Mutating a Nanobody Against a Nocardia DUF6968 Protein

The target was a DUF6968 domain-containing protein from Nocardia, and the sequence used may represent only one domain of it. The site comprised a loop, a neighbouring strand and a helical surface rich in small side chains.

Target sequence: MTEPLIDFKRDVGPFGDPVATRELTSEVHGGPVIVAVGKPRPHPSLERTWFCPWRIEGIEDQPISGSPGVGIDGWQALDAAMEIAGAALQGSGHPVNFHGGPPGIRGMSSD

The starting binder was a nanobody of 113 residues: QVQLQESGGGLVQPGGSLRLSCAASGTGFSQKDMGWYRQAPGKERELVASILSRGWLVYAESVEGRFTISRDNVKNTLYLQMNSLKPEDTAMYYCRDIDTNSWGQGTQVTVSS

Predicted structure:
Amino acid sequence: MTEPLIDFKRDVGPFGDPVATRELTSEVHGGPVIVAVGKPRPHPSLERTWFCPWRIEGIEDQPISGSPGVGIDGWQALDAAMEIAGAALQGSGHPVNFHGGPPGIRGMSSD
Amino acid sequence: QVQLQESGGGLVQPGGSLRLSCAASGTGFSQKDMGWYRQAPGKERELVASILSRGWLVYAESVEGRFTISRDNVKNTLYLQMNSLKPEDTAMYYCRDIDTNSWGQGTQVTVSS
């Protein structure tokens, strides 16, 4: 079993309003790809457990999300969420740029 | 060369559940990005869920909270648990090894009364 023991998608809830976004350009369709992180939140019952949701739109017909960033506080959870969003973007195989240059997204395996 | 074989599709009523399986042959299964995709008639193939090599899960917004992707690295099998199924979930579901861009032949899921 490679899944976490905690059901993060059930325990975290919906994305809500974004705290920060980065708008990238798709090299497939030329339009926007928006990578966003939401508000870090403490787990309702577990101590030292914070979640931070993420969301990407513009690489599929509908937005994608998934495993939240996890940390002992909101700072660490947010940092982890940015890394997971980058890994999800990289794993999608959808080529993007930021103003014609590298995406600059944490968690993508290029440098 | 990776070969992928899906199973578990079928006809189910709205609100019902199905569990899809994808048996993978070849090596390196546990270290790959793997995913489930679906294609409804007349539409492009779309991502449903993926599991990244580091264990992080990704879902399309329309299935989040209802579907769960998982894998068994001992059996080299990828799963998709589909709950609260809706007619719009009707499609051919495909397993994909994202790293090698390898696809299975698909398994049909039909949600209808």
């Amino acid at each position: 079993m490679t899944e976490p023991l905690i059901d993060f998608k059930r325990d975290v809830g919906p994305f809500g309003d974004p705290v920060a976004t980065r708008e990238l350009t798709s090299e497939v369709h030329g339009g926007p790809v928006i990578v966003a992180v939401g508000k870090p939140r403490p787990h309702p019952s577990l101590e030292r457990t914070w979640f931070c949701p993420w969301r990407i739109e513009g690489i599929e017909d509908q937005p994608i999300s998934g495993s939240p960033g996890v940390g002992i506080d909101g700072w660490q959870a947010l940092d982890a969420a940015m890394e997971i969003a980058g890994a999800a973007l990289q794993g999608s195989g959808h080529p993007v740029n930021f103003h014609g240059g590298p995406p600059g997204i944490r968690g993508m395996s290029s440098d | 060369q990776v070969q992928l074989q899906e199973s578990g599709g079928g006809l189910v009523q709205p609100g019902g559940s199905l569990r899809l399986s994808c048996a993978a042959s070849g090596t390196g299964f546990s270290q790959k990005d793997m995913g489930w995709y679906r294609q409804a008639p007349g539409k492009e193939r779309e991502l449903v869920a993926s599991i990244l090599s580091r264990g992080w899960l990704v879902y399309a917004e329309s299935v989040e909270g209802r579907f769960t992707i998982s894998r068994d690295n001992v059996k080299n099998t990828l799963y998709l648990q589909m709950n609260s199924l809706k007619p719009e979930d009707t499609a051919m579901y495909y397993c994909r090894d994202i790293d090698t861009n390898s696809w299975g032949q698909g398994t049909q899921v039909t949600v209808s009364s």

Residues are numbered sequentially along each chain, not by an antibody scheme. All structures and binding changes were predicted by computer, and none was measured in the laboratory.

In the starting model, the nanobody's CDR2 and adjoining framework lay along target loop residues E60 to S67, while CDR2 also reached the target helix around E83 to A88. Each candidate carried two mutations in the binder and was compared with the incumbent, the best design up to that point.

Candidate 1 carried Q31K and Y59F. Q31, in CDR1, had no stable contact, while Y59, in CDR2, shared a backbone hydrogen bond with target S65. On a first assessment, the pair seemed to help predicted binding, and this design became the incumbent. K31 remained unengaged and F59 kept the bond, which needs no tyrosine hydroxyl. The contacts did not explain the gain.

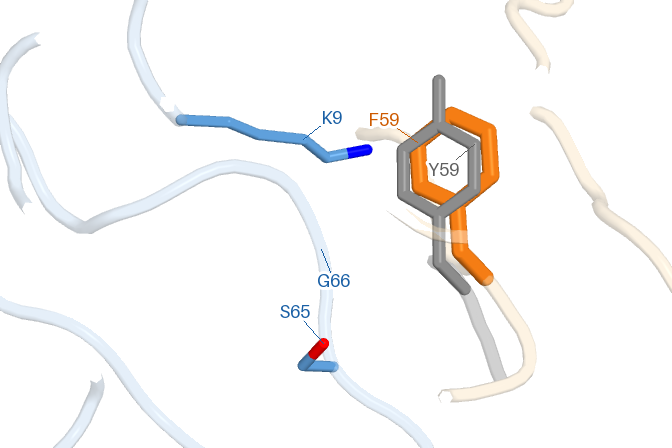
Y59F is shown near target K9, S65 and G66, with the old side chain gray, the new one orange and target residues blue. Throughout, dashed lines are the polar contacts of just the one model drawn; the text counts only contacts that most of the models share.

Candidate 2 combined R54K and F59Y. Binder R54, in CDR2, formed a salt bridge with target E83, and F59 bonded to the backbone of target S65. With both included, the binder was expected to underperform the incumbent, and it was set aside. K54 and Y59 preserved both interactions, so neither mutation offered a visible reason for the decline.

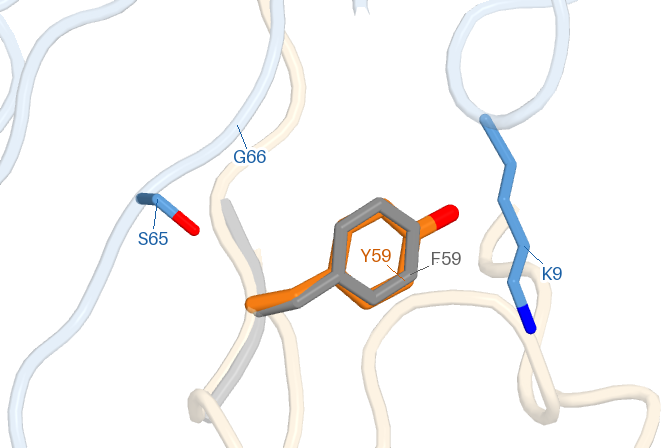
F59Y is shown beside target K9, S65 and G66.

Candidate 3 combined L57I and F59Y. The backbone of L57, in CDR2, made two hydrogen bonds to target S67, next to the pairing of F59 with target S65. The variant behaved in the model as a severely compromised binder. No reliable pose emerged. Isoleucine branches close to the main chain and may have crowded this pairing, although that could not be checked.

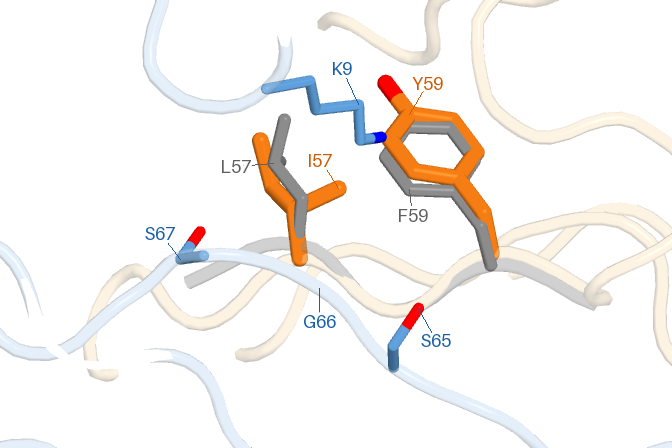
L57I and F59Y are overlaid on the incumbent's pose near target K9, S65, G66 and S67.

Candidate 4 examined L57P with F59Y, at the same two residues that paired with target S67 and S65. Predicted binding was greatly diminished, and the model could not place the binder with confidence. Proline has no amide hydrogen to donate and restricts the main chain, so it was probably ill suited to a segment held by backbone hydrogen bonds.

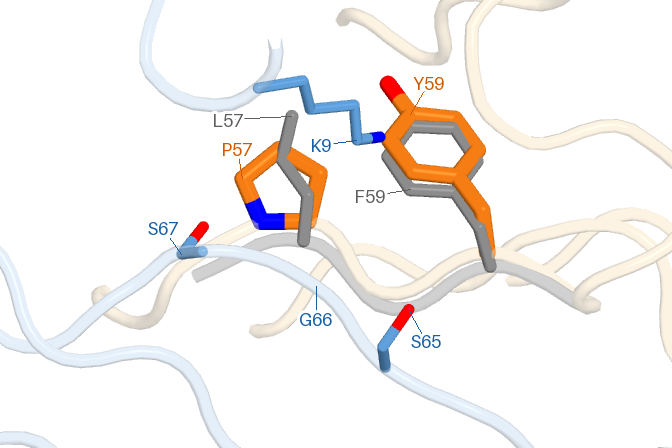
L57P and F59Y are overlaid on the incumbent's pose beside target K9 and S65 to S67.

Candidate 5 introduced I98R and D99T in CDR3. I98 only grazed target G91, and D99 made no lasting contact. The variant looked like a better binder in the prediction and became the incumbent. R98 packed against target G91 and hydrogen-bonded to its backbone, T99 stayed unengaged, and binder A60 gained packing on target Q62. Glycine leaves its backbone accessible, so a long hydrogen-bond donor plausibly suited this spot, although D99T may also have contributed.

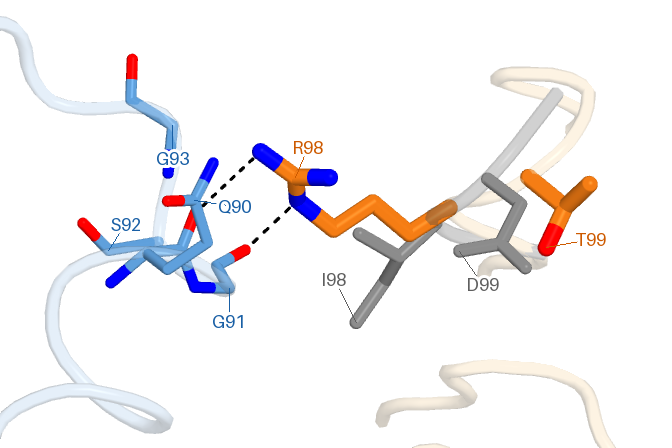
I98R and D99T are shown with target Q90, G91, S92 and G93.

Candidate 6 carried F29S and F59Y. F29, in CDR1, had no stable contact, while F59 in this incumbent rested against target K9 as well as bonding to target S65. The pair seemed neutral for predicted binding, and the incumbent stayed. S29 made no contact, and Y59 kept the bond but not the packing. Unless the two effects cancelled, tyrosine was tolerable at position 59.

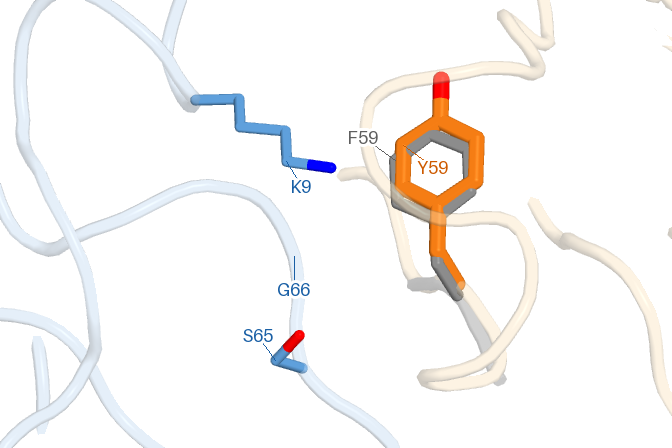
F59Y is drawn with target K9, S65 and G66.

Candidate 7 paired F59Y with R98I. F59 contacted target K9 and S65, and R98 bonded to target G91. With these mutations, the binder was expected to fall far short of the incumbent. Y59 again kept only its backbone bond, and I98 merely brushed target G91. A new hydrogen bond from binder L47 to target E60 did not compensate. Since F59Y had been tolerated in candidate 6, losing the arginine was the likelier cause.

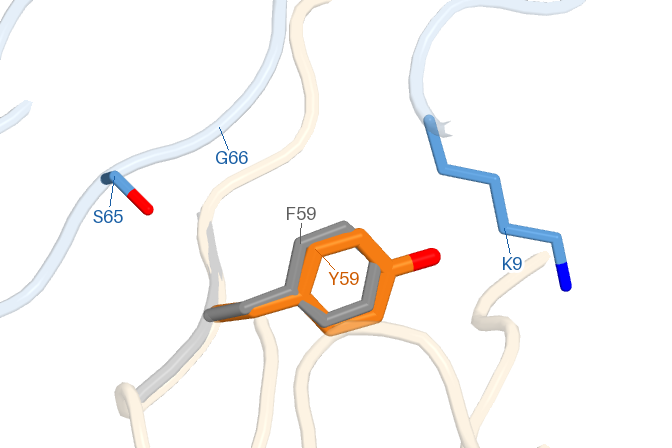
F59Y is shown next to target K9, S65 and G66.

Candidate 8 combined R54Y and L57I. Binder R54 supplied the salt bridge to target E83, and L57 the hydrogen bonds to target S67. The variant behaved as a much poorer binder in the model, with no dependable pose. Tyrosine removed a positive charge facing a glutamate, but L57I had already accompanied a lost pose in candidate 3, so either could have been responsible.

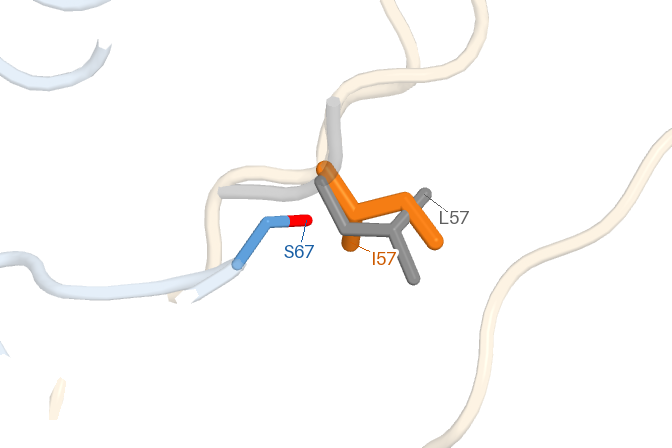
L57I is overlaid on the incumbent's pose beside target S67.

Candidate 9 examined L52V with R98K. L52, in CDR2, packed on target A87 and A88, and R98 bonded to target G91. Predicted binding was sharply reduced. V52 still reached both alanines, whereas K98 lost the hydrogen bond and only skimmed target G91 and S92. Positive charge alone therefore appeared insufficient at position 98, though the smaller valine may have shared the blame.

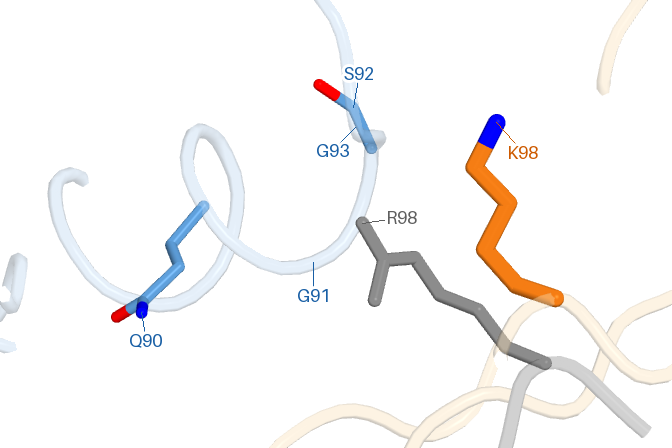
R98K is shown with target Q90, G91, S92 and G93.

Candidate 10 carried D33L and F59Y. D33, in CDR1, lay at the edge of contact with target G91, and F59 touched target K9 and S65. The variant looked like a far worse binder in the prediction, which gave no trustworthy pose. The earlier tolerance of F59Y pointed to D33L, perhaps because a bulky nonpolar group fitted badly beside exposed target backbone.

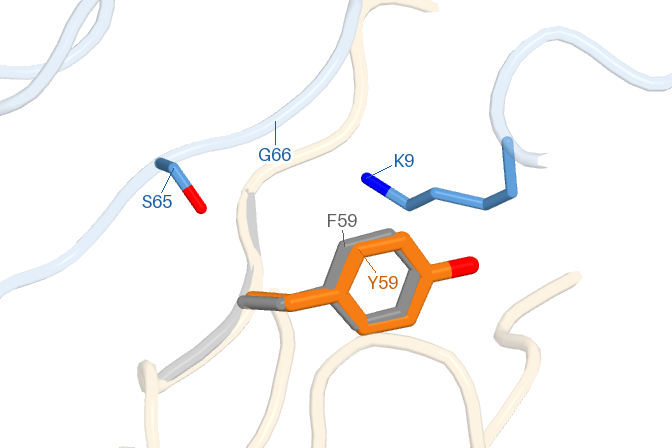
F59Y is overlaid on the incumbent's pose near target K9, S65 and G66.

Candidate 11 carried K32N and D33N in CDR1. K32 had no stable contact, and D33 only grazed target G91. The pair seemed to help predicted binding and was carried forward in a new incumbent. N32 stayed unengaged, but N33 hydrogen-bonded to the backbone of target G91. Asparagine matches aspartate in size yet can donate to a carbonyl oxygen, which probably explained the gain, although K32N was not tested separately.

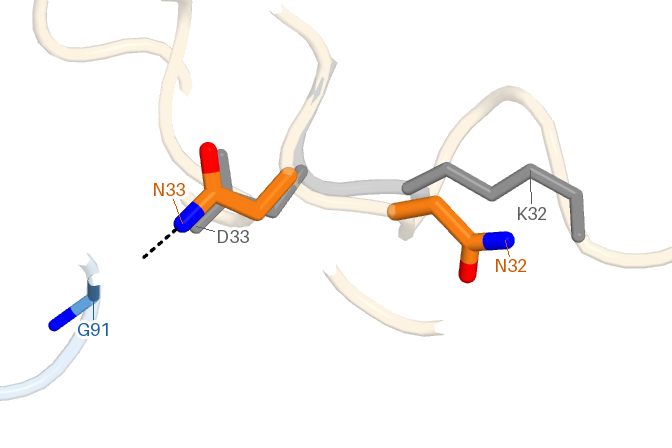
D33N and K32N are shown with target G91.

Candidate 12 combined L52S and R54K. L52 covered target A87 and A88, and binder R54 paired with target E83. With both mutations, the binder was expected to trail the incumbent by a wide margin. S52 lost contact, K54 scarcely reached the glutamate, and binder N33 lost its bond to target G91. Serine was probably too small and polar to cover the alanines, loosening the neighbouring contacts along the helix.

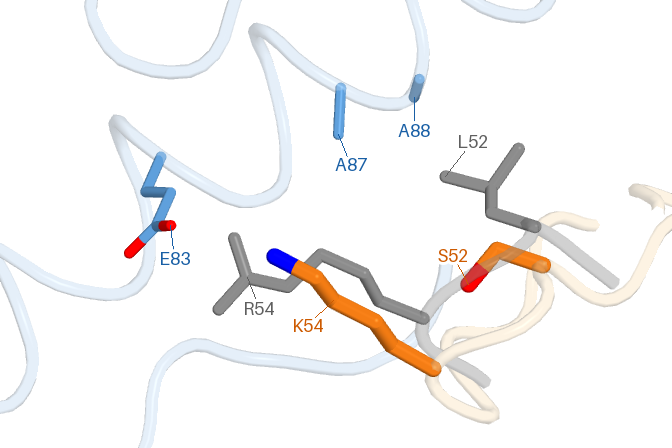
L52S and R54K are shown facing target E83, A87 and A88.

Candidate 13 combined W56H and F59V. W56, in CDR2, spanned target S67, E83, I84 and A87, while F59 bonded to target S65. The variant behaved in the model as a compromised binder and was not kept. V59 retained the backbone bond, but H56 packed only on target I84. The smaller ring apparently could not bridge loop and helix, and losing the aromatic ring at position 59 may have added to the cost.

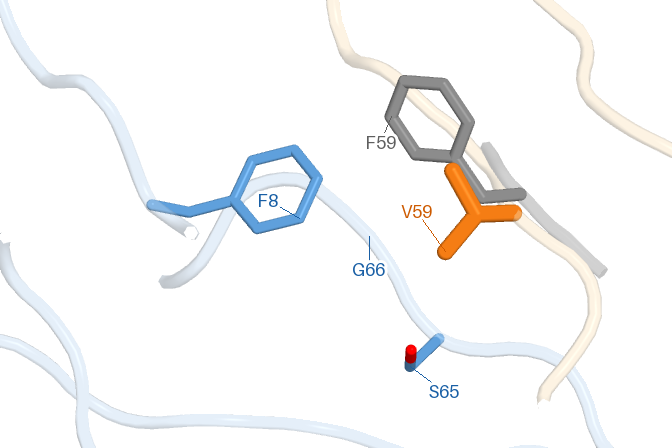
F59V is shown near target F8, S65 and G66.

Candidate 14 examined L57F with R98N. L57 bonded to target S67, and R98 to target G91. Predicted binding was diminished. F57 kept both bonds and added packing on target F8, but N98 barely reached target G91. Elsewhere, binder L47 gained a bond to target E60 and binder A60 lost contact with target Q62. Asparagine was probably too short to stand in for arginine.

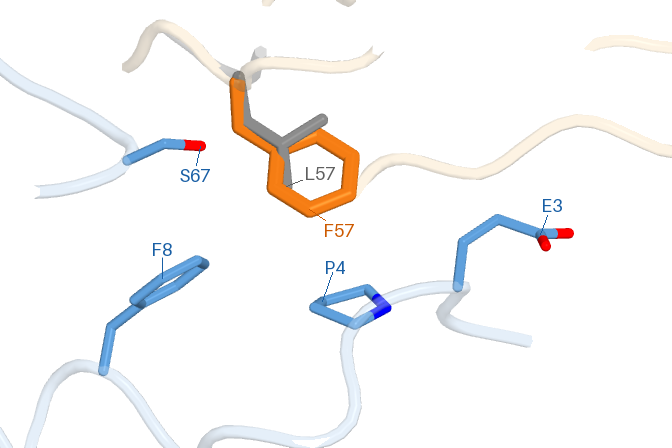
L57F is shown with target E3, P4, F8 and S67.

Candidate 15 carried L52V and R98G. L52 packed on target A87 and A88, and R98 bonded to target G91. The variant looked like a far worse binder in the prediction. V52 touched only target A87, G98 made no stable contact, and binder N33 lost its bond, leaving target G91 without either hydrogen-bond partner. That loss seemingly outweighed new contacts from binder L47 to target E60 and binder V58 to target A88.

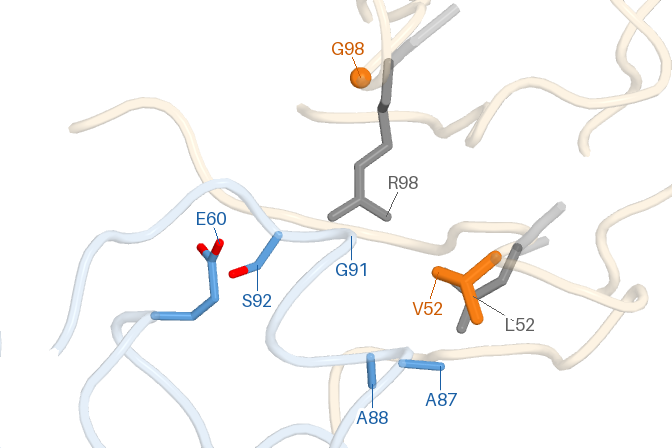
L52V and R98G are shown with target E60, A87, A88, G91 and S92.

Candidate 16 carried N33A and F59A. N33 bonded to the backbone of target G91, and F59 to that of target S65. The pair seemed to hurt predicted binding greatly. A59 kept its bond, whereas A33 lost contact. The result fitted the need for a side-chain donor at position 33, but removing the ring at position 59 may also have mattered.

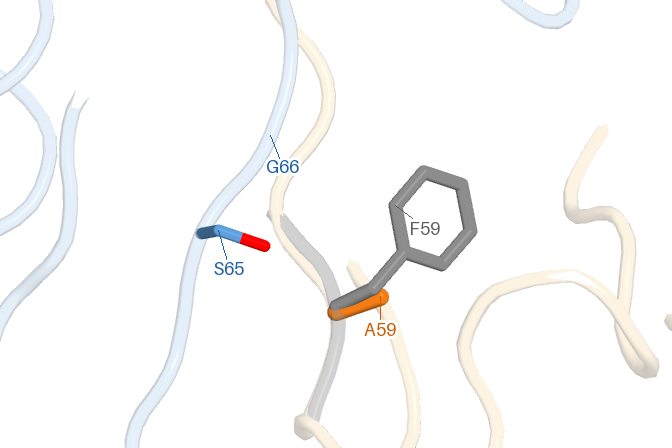
F59A is shown beside target S65 and G66.

Candidate 17 combined V58I and F59R. V58, in CDR2, packed on target W54 and I64, and F59 paired with target S65. With both included, the binder was expected to underperform the incumbent badly. The old contacts survived, I58 added target A88, and R59 added target G66. However, binder N33 and E46 lost hydrogen bonds to target G91 and Q62, respectively, and binder L52 left target A88. Extra bulk at position 58, or charge near target K9, may have shifted the binder.

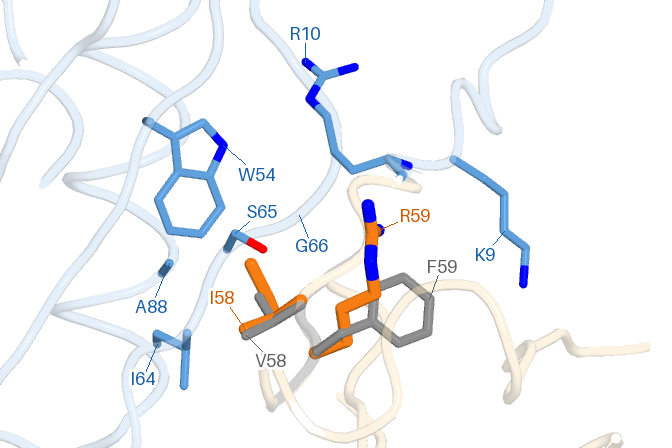
V58I and F59R are shown among target K9, R10, W54, I64, S65, G66 and A88.

Candidate 18 combined R54K and L57M. Binder R54 paired with target E83, and L57 with target S67. The variant behaved in the model as a binder about equivalent to the incumbent, which was retained. K54 kept the salt bridge, while M57 kept both hydrogen bonds and packed on target F8. Both appeared tolerable, although the added packing could have masked a cost from lysine.

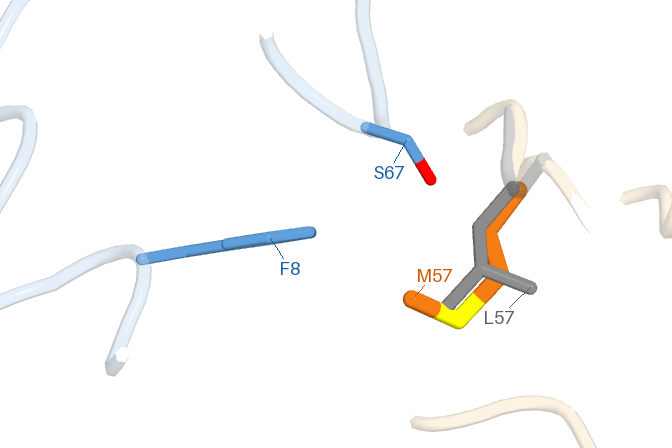
L57M is shown with target F8 and S67.

Candidate 19 examined L52R with R54K. L52 lay on target A87 and A88, and binder R54 bridged to target E83. Predicted binding was diminished. R52 hydrogen-bonded to target Q90 and the backbone of target A87, and binder R98 gained a salt bridge to target E60. Yet R52 no longer covered target A88, K54 hardly reached target E83, and binder N33 lost its bond. The new polar contacts apparently did not repay those they displaced.

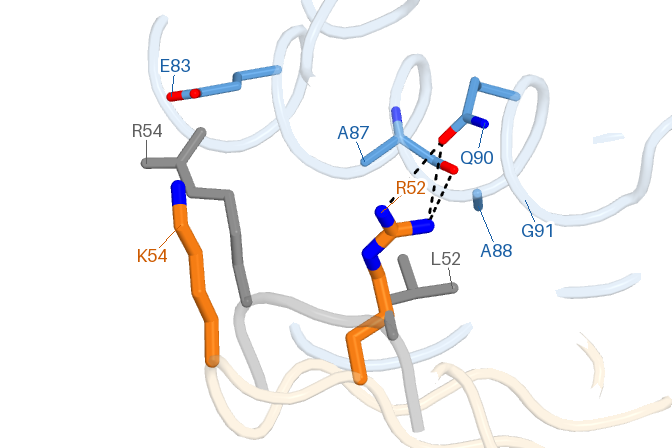
L52R and R54K are shown with target E83, A87, A88, Q90 and G91.

The best design overall was candidate 11, which carried Q31K, K32N, D33N, Y59F, I98R and D99T. It was predicted to bind far better than the starting nanobody, with a confidently modelled interface.

Final sequence: QVQLQESGGGLVQPGGSLRLSCAASGTGFSKNNMGWYRQAPGKERELVASILSRGWLVFAESVEGRFTISRDNVKNTLYLQMNSLKPEDTAMYYCRDRTTNSWGQGTQVTVSS

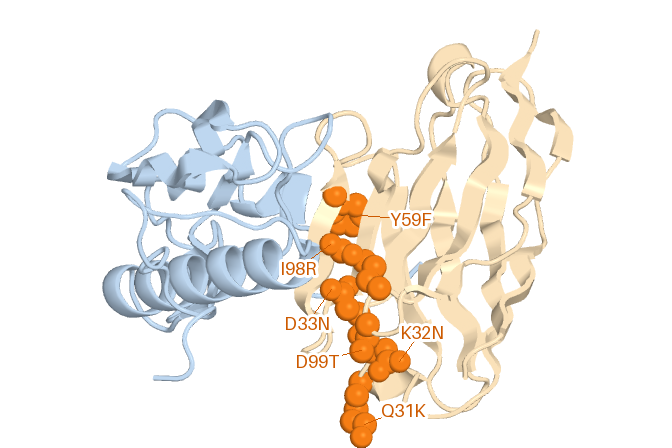
The final complex is shown with the target pale blue, the binder pale orange and side chains that differ from the start as orange spheres.

The predictions favored a binder that paired its backbone with the target loop, through positions 57 and 59 to target S67 and S65. Leucine or methionine suited position 57, and phenylalanine preserved its bonds, whereas isoleucine and proline appeared only in designs without a reliable pose. Position 59 did best with phenylalanine, with tyrosine sometimes tolerated, and valine at position 58 covered target W54 and I64. Framework residues 46, 47, 60 to 62 and 64 also lined the loop, with binder E61 forming a salt bridge to target R55, but their preferences went untested.

Along the target helix, the predictions favored leucine at binder position 52 over the two alanines, broad tryptophan packing at 56, and a positive charge at 54 facing target E83, where arginine held the salt bridge more consistently than lysine. They also favored two hydrogen-bond donors for the backbone of target G91, asparagine at binder position 33 and arginine at 98. Because mutations came in pairs, these individual preferences remained inferences. The changes to avoid were those that removed either donor, shrank the nonpolar side chains facing the helix, or added contacts at the expense of established ones.